# Side-chain swaps in a minibinder against a DUF4352 protein

The target is a DUF4352 domain-containing protein from Micrococcaceae.

Target sequence: MASTSSEGAGTSSGSYKVAAWALPISEAGDKLGTVKGDSFSVDIYQVATDVASKDSMFVDKDTKENLLKKGDPVVYLNYVVTNTSSAEIPLSHSLITPNAKYTDWKYLGGMPSDSSSDGYKKHGLSSSGVKLKEKDPFVLKPGESFNIAENFAYTAGKETEIKVTMTPQGADGDLDHDKKETAETTVTLK

Starting binder: MTKDERILEILSDLALAALASGFPAHETRKVKNIVFELEPISDELYKKADYRVDRIIRKHYAQ

Modelled complex:
Amino acid sequence: MASTSSEGAGTSSGSYKVAAWALPISEAGDKLGTVKGDSFSVDIYQVATDVASKDSMFVDKDTKENLLKKGDPVVYLNYVVTNTSSAEIPLSHSLITPNAKYTDWKYLGGMPSDSSSDGYKKHGLSSSGVKLKEKDPFVLKPGESFNIAENFAYTAGKETEIKVTMTPQGADGDLDHDKKETAETTVTLK
Amino acid sequence: MTKDERILEILSDLALAALASGFPAHETRKVKNIVFELEPISDELYKKADYRVDRIIRKHYAQ
Repeated sequence: MASTSSEGAGTSSGSYKVAAWALPISEAGDKLGTVKGDSFSVDIYQVATDVASKDSMFVDKDTKENLLKKGDPVVYLNYVVTNTSSAEIPLSHSLITPNAKYTDWKYLGGMPSDSSSDGYKKHGLSSSGVKLKEKDPFVLKPGESFNIAENFAYTAGKETEIKVTMTPQGADGDLDHDKKETAETTVTLK
Repeated sequence: MTKDERILEILSDLALAALASGFPAHETRKVKNIVFELEPISDELYKKADYRVDRIIRKHYAQ
């Protein structure tokens, strides 16, 4: 039986139903916004700021300077992905692909990150999102969620484009590009 | 070797380097953004790049 209540307006929190293969979901930090695709949504949290533990692998092709140097400020975002459809979504090890770029970012590709697992663990996060020894496909059932985190160079107040691509795994184990979904939103870092 | 094949070889090398450096799977897949953001590119090259990098990631985690 459906019920409506005007007094129920304003409830801000919801519990996530964590997929069986997924690591626990962190709700730490400030929710910046939500990306909505046809079959999925992504809640975006700004969890922490820190400093890069080492240089990234990406350099400017002209100056040869590293695009993220050890000691540079980084921001940690957490993406909570939910299957909002009525169908199962089989995912590969890469799960989904978030790509964050400041709106004035001039380089091809996404913003570079610090790969250190200790940095993620320090903030209660994981960049992989799956439990140890689980193997693909990672089937995300209707209403289930998982989270993955990333970090990148931090500038407070920056307008940031978050583009998320989800390409599920096909029955043959290869990605099924016929079912690819891409969605995006713009958030402002605090 | 064609231009596209050279691009795919470079992406393979970058993906392997990212995995060796400890980058997680979704960060490793970002190496293909170089191709995906170039204009114009064919749907065929986009798919080949995506398949190639995903297979490298899967092989890495199968070990």

Every structure described here, and every gain, loss or tie, was computed rather than measured.

## Round 1: R55Q

Swapping R55 in the binder's third helix for glutamine lowered predicted affinity. The arginine had formed a salt bridge with target D174, which a shorter, neutral amide cannot reproduce. The variant could not be placed reliably on the target, so that explanation remained an inference. The starting design stayed on as the parent sequence, the best so far and the basis for each swap.

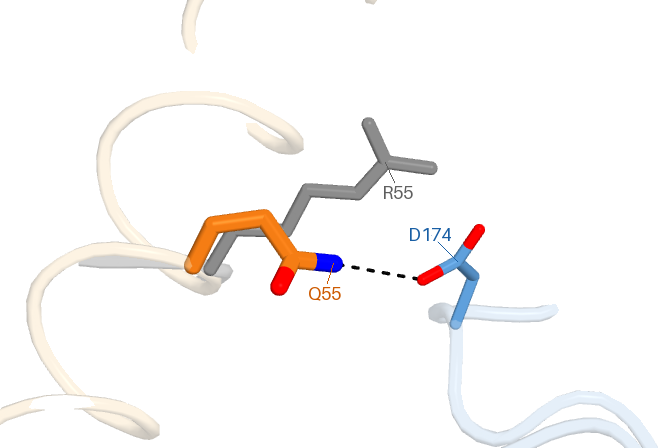
R55Q beside target D174, with the old side chain in gray, the new one in orange and target residues in blue. Here and below, any dashes link polar atoms that lie close in one sampled model; the description keeps to bonds found in a majority of the models.

## Round 2: R58L

R58L, about a turn further along the same helix, was predicted to bind far worse and was dropped. R58 had made salt bridges with target D136 and D174, and had rested against G173 while hydrogen bonding to its backbone. The variant's binding geometry was uncertain, but leucine offers neither the charge nor the hydrogen-bond donors that this acidic patch appeared to need.

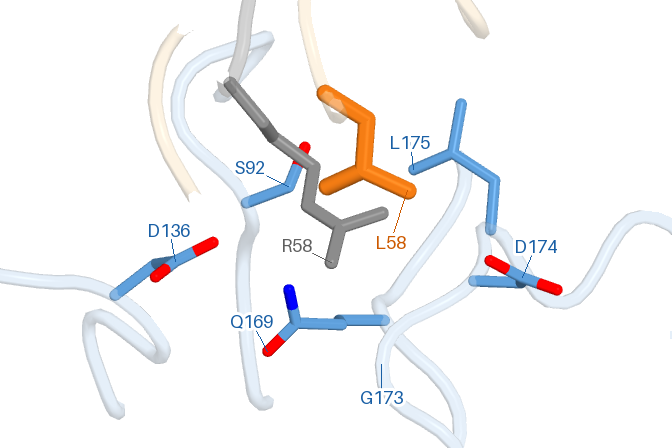
R58L with target D136, G173, D174 and their neighbors.

## Round 3: R58E

Glutamate at binder position 58 also came out far behind in the prediction, leaving the parent sequence unchanged. No dependable model of the complex emerged. The swap gave up arginine's interactions and would have brought negative charge toward target D136 and D174, where repulsion was plausible.

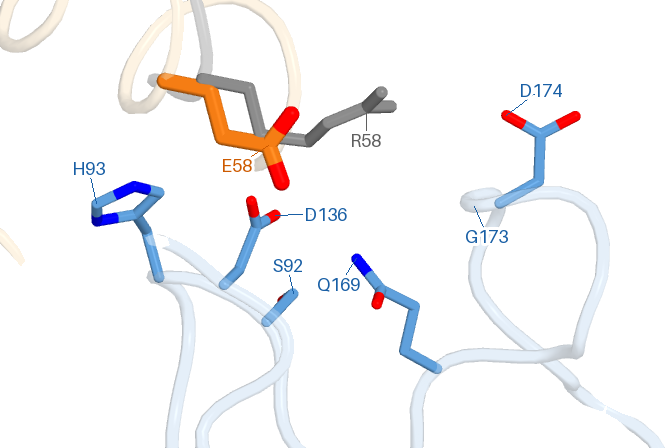
R58E among target residues including D136, G173 and D174.

## Round 4: Y46N

The Y46N variant was inferior by the score and was not kept. In the binder's third helix, Y46 had lain against target K180. An aromatic ring can cover much of a lysine's long side chain, and asparagine was probably too small to do so, although the variant's placement was too uncertain to confirm this.

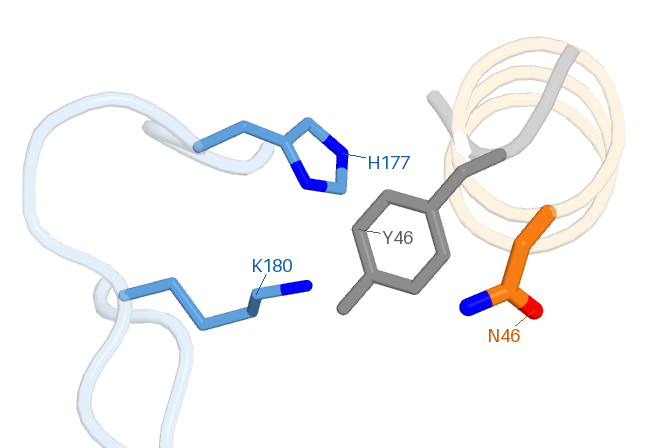
Y46N near target H177 and K180.

## Round 5: S21R

Predicted affinity was about the same with S21R, in the loop between the binder's first two helices. Serine had only grazed target K54 and S115, whereas arginine reached M57. Binder K30 also gained contact with target T97 and a hydrogen bond to the P98 backbone. These additions brought no clear benefit, and S21 was retained.

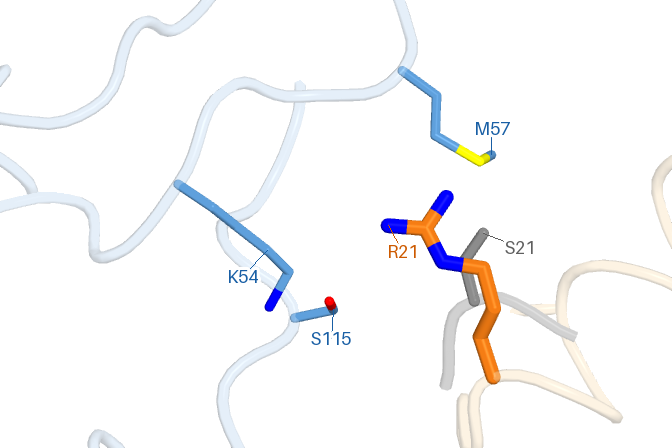
S21R with target K54, M57 and S115.

## Round 6: L14F

With L14F in its first helix, the binder was predicted to bind more tightly. Leucine had brushed target M57, and phenylalanine made no consistent target contact. Elsewhere, binder I57 came against target H93, while binder A18 left M57. The contacts did not explain the gain, though the larger ring may have altered how the binder's helices packed together. L14F entered the parent sequence.

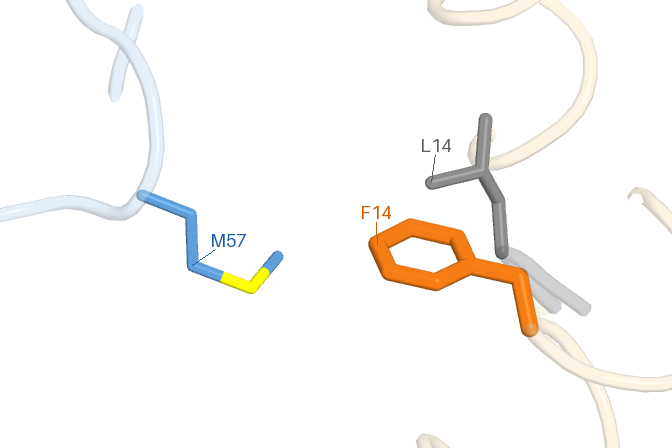
L14F and target M57.

## Round 7: R58Y

Predicted affinity fell sharply when R58 in the third helix became tyrosine, and the swap was discarded. In this parent sequence, arginine had paired with target D174 and held G173 through packing and a backbone hydrogen bond. The variant had no well-defined position on the target. Tyrosine can donate a hydrogen bond, but apparently could not stand in for a flexible, positively charged side chain.

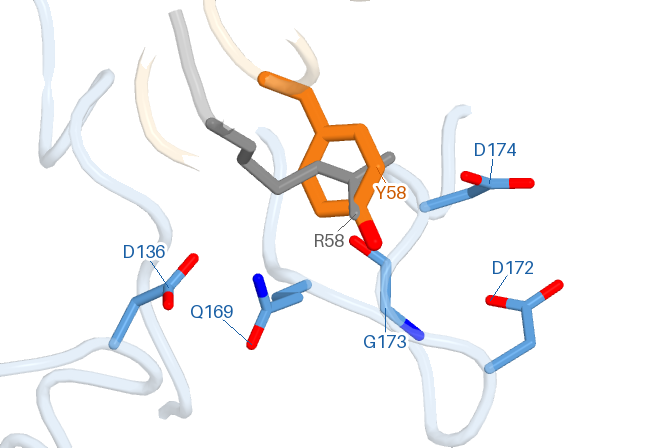
R58Y near target D136, G173 and D174.

## Round 8: E37V

E37V, in the binder's second helix, was predicted to bind more weakly. Glutamate had leaned on target L108 and hydrogen bonded to the G109 backbone. Valine touched target Y107 instead, and binder V31 met target F58. The new packing seemed a poor trade for the backbone hydrogen bond, which valine's side chain cannot make, so E37 stayed.

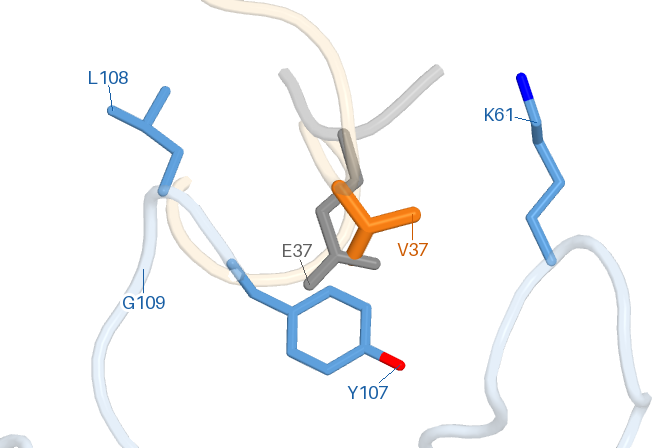
E37V with target Y107, L108 and G109.

## Round 9: F36E

F36E, at the adjacent position in the second helix, was far superior by the score. Phenylalanine had found no stable partner on the target, while glutamate hydrogen bonded to N99 and T165, polar residues in the target's strands.

The surrounding contacts shifted too. Binder A25 settled against target S127, and binder R29 moved from target S94 to I148 and the A149 backbone. Binder H26 left target I148, and binder K30 lost its salt bridge with target E150. The new hydrogen bonds may have secured the helix in a more favorable position. The parent sequence now carried L14F/F36E.

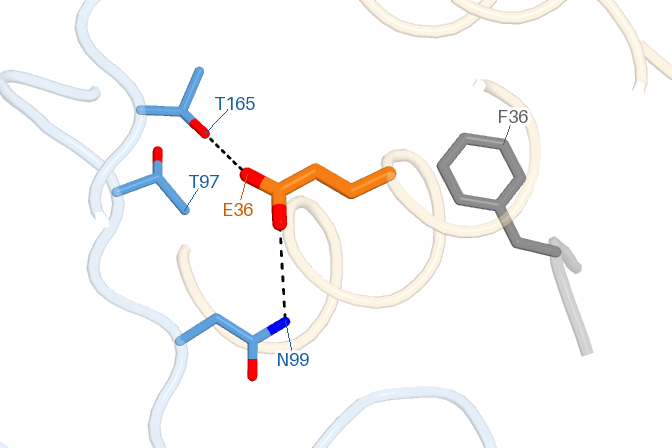
F36E with target T97, N99 and T165, the old binder superimposed on the new pose.

## Round 10: R29Y

The R29Y swap in the second helix was predicted to bind much worse and was set aside. Arginine had stretched along target P98, I148 and E150, hydrogen bonding to the backbones of S127 and A149 and forming a salt bridge with E150. Tyrosine lay against target H93 and S94 instead. Binder N33 also lost its hydrogen bond to the target P98 backbone, and binder R58 its packing on G173. Arginine's combination of reach, charge and multiple donors probably made it an anchor that the ring could not replace.

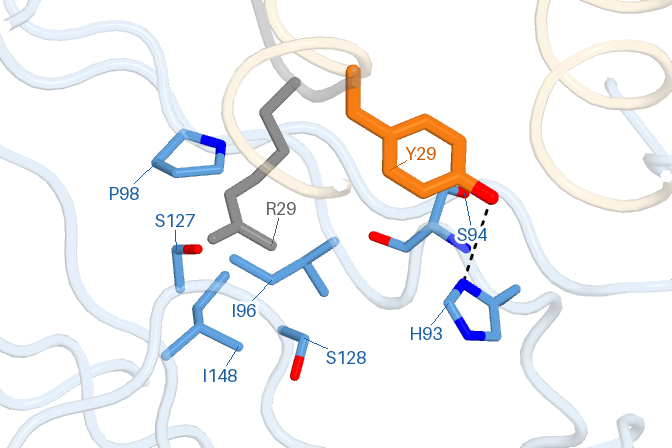
R29Y amid target H93, S94, P98, S127 and I148.

## Round 11: I34F

I34F, also in the second helix, came out behind the parent sequence in the prediction. Isoleucine had touched target F58, and phenylalanine kept that contact while adding L108 and G109. Binder K32 gained a hydrogen bond to target S94, but binder R29 lost its hold on target E150 and the A149 backbone. The extra bulk may have nudged the helix enough to loosen that anchor. I34 was kept.

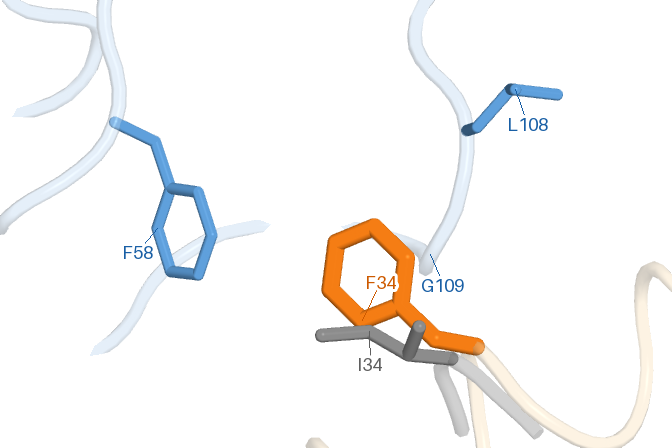
I34F against target F58, L108 and G109.

## Round 12: D50Y

Predicted affinity fell with D50Y in the third helix, so it was not carried forward. Aspartate had both touched and hydrogen bonded to target H177. Tyrosine packed against H177 and L175 without that bond. Binder F23 picked up target S116, S117 and Y120, but binder R29 and N33 lost their hydrogen bonds to the target backbone at A149 and P98, respectively. Here too, added packing did not appear to repay lost polar contacts.

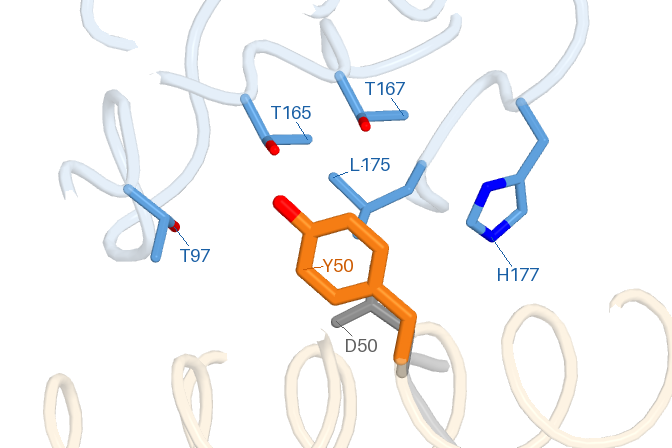
D50Y with target L175, H177 and nearby threonines.

## Round 13: E36R

Reversing the charge in the second helix with E36R left predicted affinity essentially level. Glutamate had hydrogen bonded to target N99 and T165, while arginine bonded to T165 and lay against it. Binder K32 gained a hydrogen bond to target S94 and binder D50 reached L175, while binder E37 lost its bond to the G109 backbone. Since a threonine hydroxyl can donate or accept, hydrogen bonding probably mattered more here than the sign of the charge. E36 remained in the parent sequence.

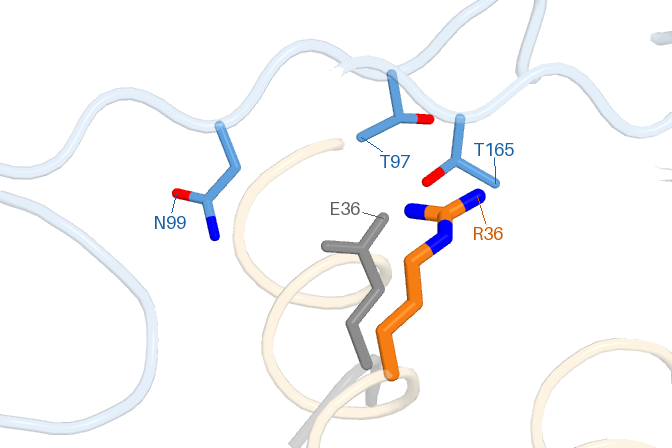
E36R beside target T97, N99 and T165.

## Round 14: E36I

Isoleucine at the same binder position was far inferior by the score and was rejected. The hydrogen bonds to target N99 and T165 disappeared, with no lasting contact in their place. Binder A25 also left target S127 and S128, and binder R29 left I148. Both nonpolar residues tried at position 36 had thus fared much worse than glutamate, while arginine had matched it, suggesting a need for a long, polar side chain.

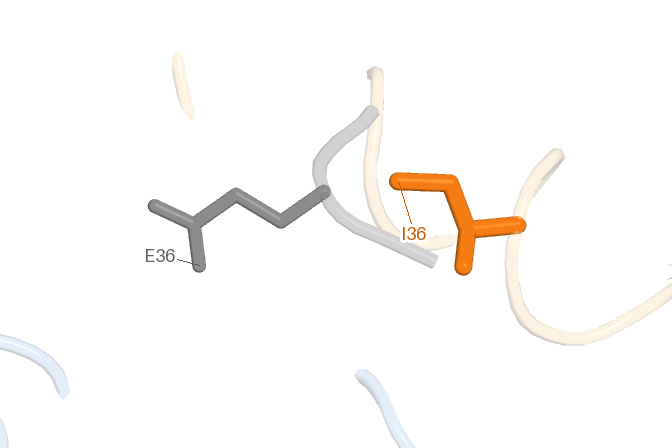
E36I with the old binder superimposed on the new pose and no target residue near enough to draw.

## Round 15: R58L

Repeated in the L14F/F36E background, R58L was again predicted to bind far more weakly. Leucine touched target H93, forfeiting the interactions with D136, G173 and D174. Binder E36 lost its bond to target T165 and paired with K180, which binder Y46 now hydrogen bonded as well. Binder K32 met target S94, while R29 and N33 lost their contacts with target I148 and P98. These distant changes suggested that R58 helped orient the whole binder, and it was retained.

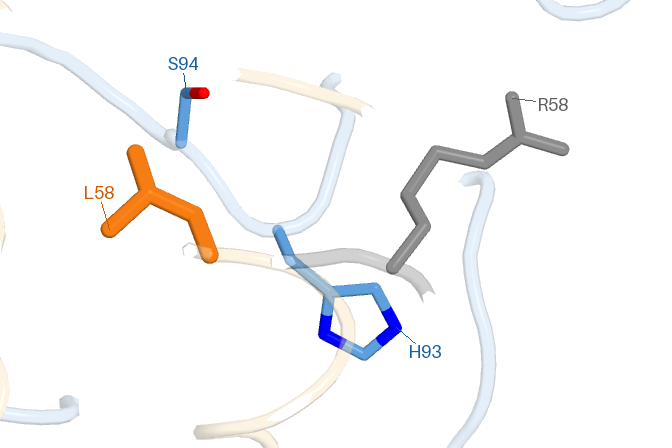
R58L near target H93 and S94, the old binder superimposed on the new pose.

## Round 16: F23N

Predicted affinity rose with F23N, in the loop just before the binder's second helix. Phenylalanine had made no persistent target contact in the parent sequence. Asparagine hydrogen bonded to target S127 and the S115 backbone, and rested against S117. Binder H26 and E27 gained hydrogen bonds to target S113 and S115, respectively, and binder K32 met S94. Binder R29 gave up its bond to the target A149 backbone, and binder E37 its packing on L108. A small amide that can both donate and accept seemed to suit this serine-rich surface better than a ring, and the swap was kept.

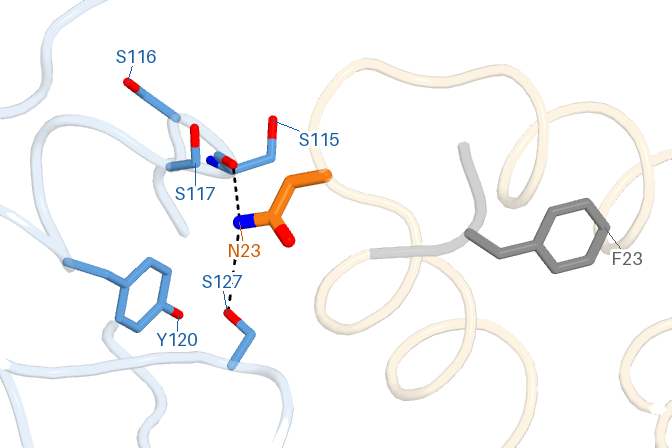
F23N with target S115, S117, Y120 and S127, the old binder superimposed on the new pose.

## The resulting design: L14F/F23N/F36E

The best design overall was predicted to bind far better than the starting binder, and its interface was modelled with confidence.

Final binder: MTKDERILEILSDFALAALASGNPAHETRKVKNIVEELEPISDELYKKADYRVDRIIRKHYAQ

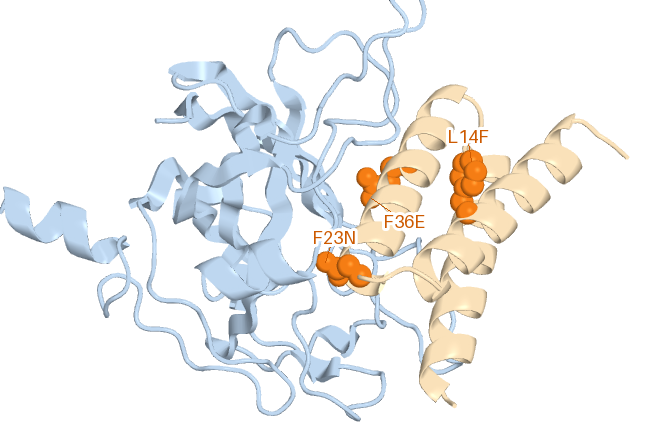
The whole final complex, with the target in pale blue, the binder in pale orange and the side chains at L14F/F23N/F36E as orange spheres.

## What this target wants from a binder

The predictions favored a largely polar interface carried by the binder's second and third helices. On the second, they favored R29 reaching target E150 and the S127 backbone, a long hydrogen-bonding residue at 36 (glutamate or arginine) facing target T165, and E37 bonding to the G109 backbone. Just before that helix, asparagine at 23 suited the target's cluster of serines.

On the third helix, the predictions favored R55 and especially R58 against the acidic patch around target D174, with D50 hydrogen bonding to H177 and the ring of Y46 against K180. Phenylalanine at binder position 14 also helped, for reasons the contacts left unclear.

The predictions disfavored replacing the anchoring arginines, putting a nonpolar residue at binder position 36 or 37, and introducing aromatic bulk at 29, 34 or 50. Extra packing repeatedly came out behind when it cost hydrogen bonds or salt bridges, including those some distance from the swap.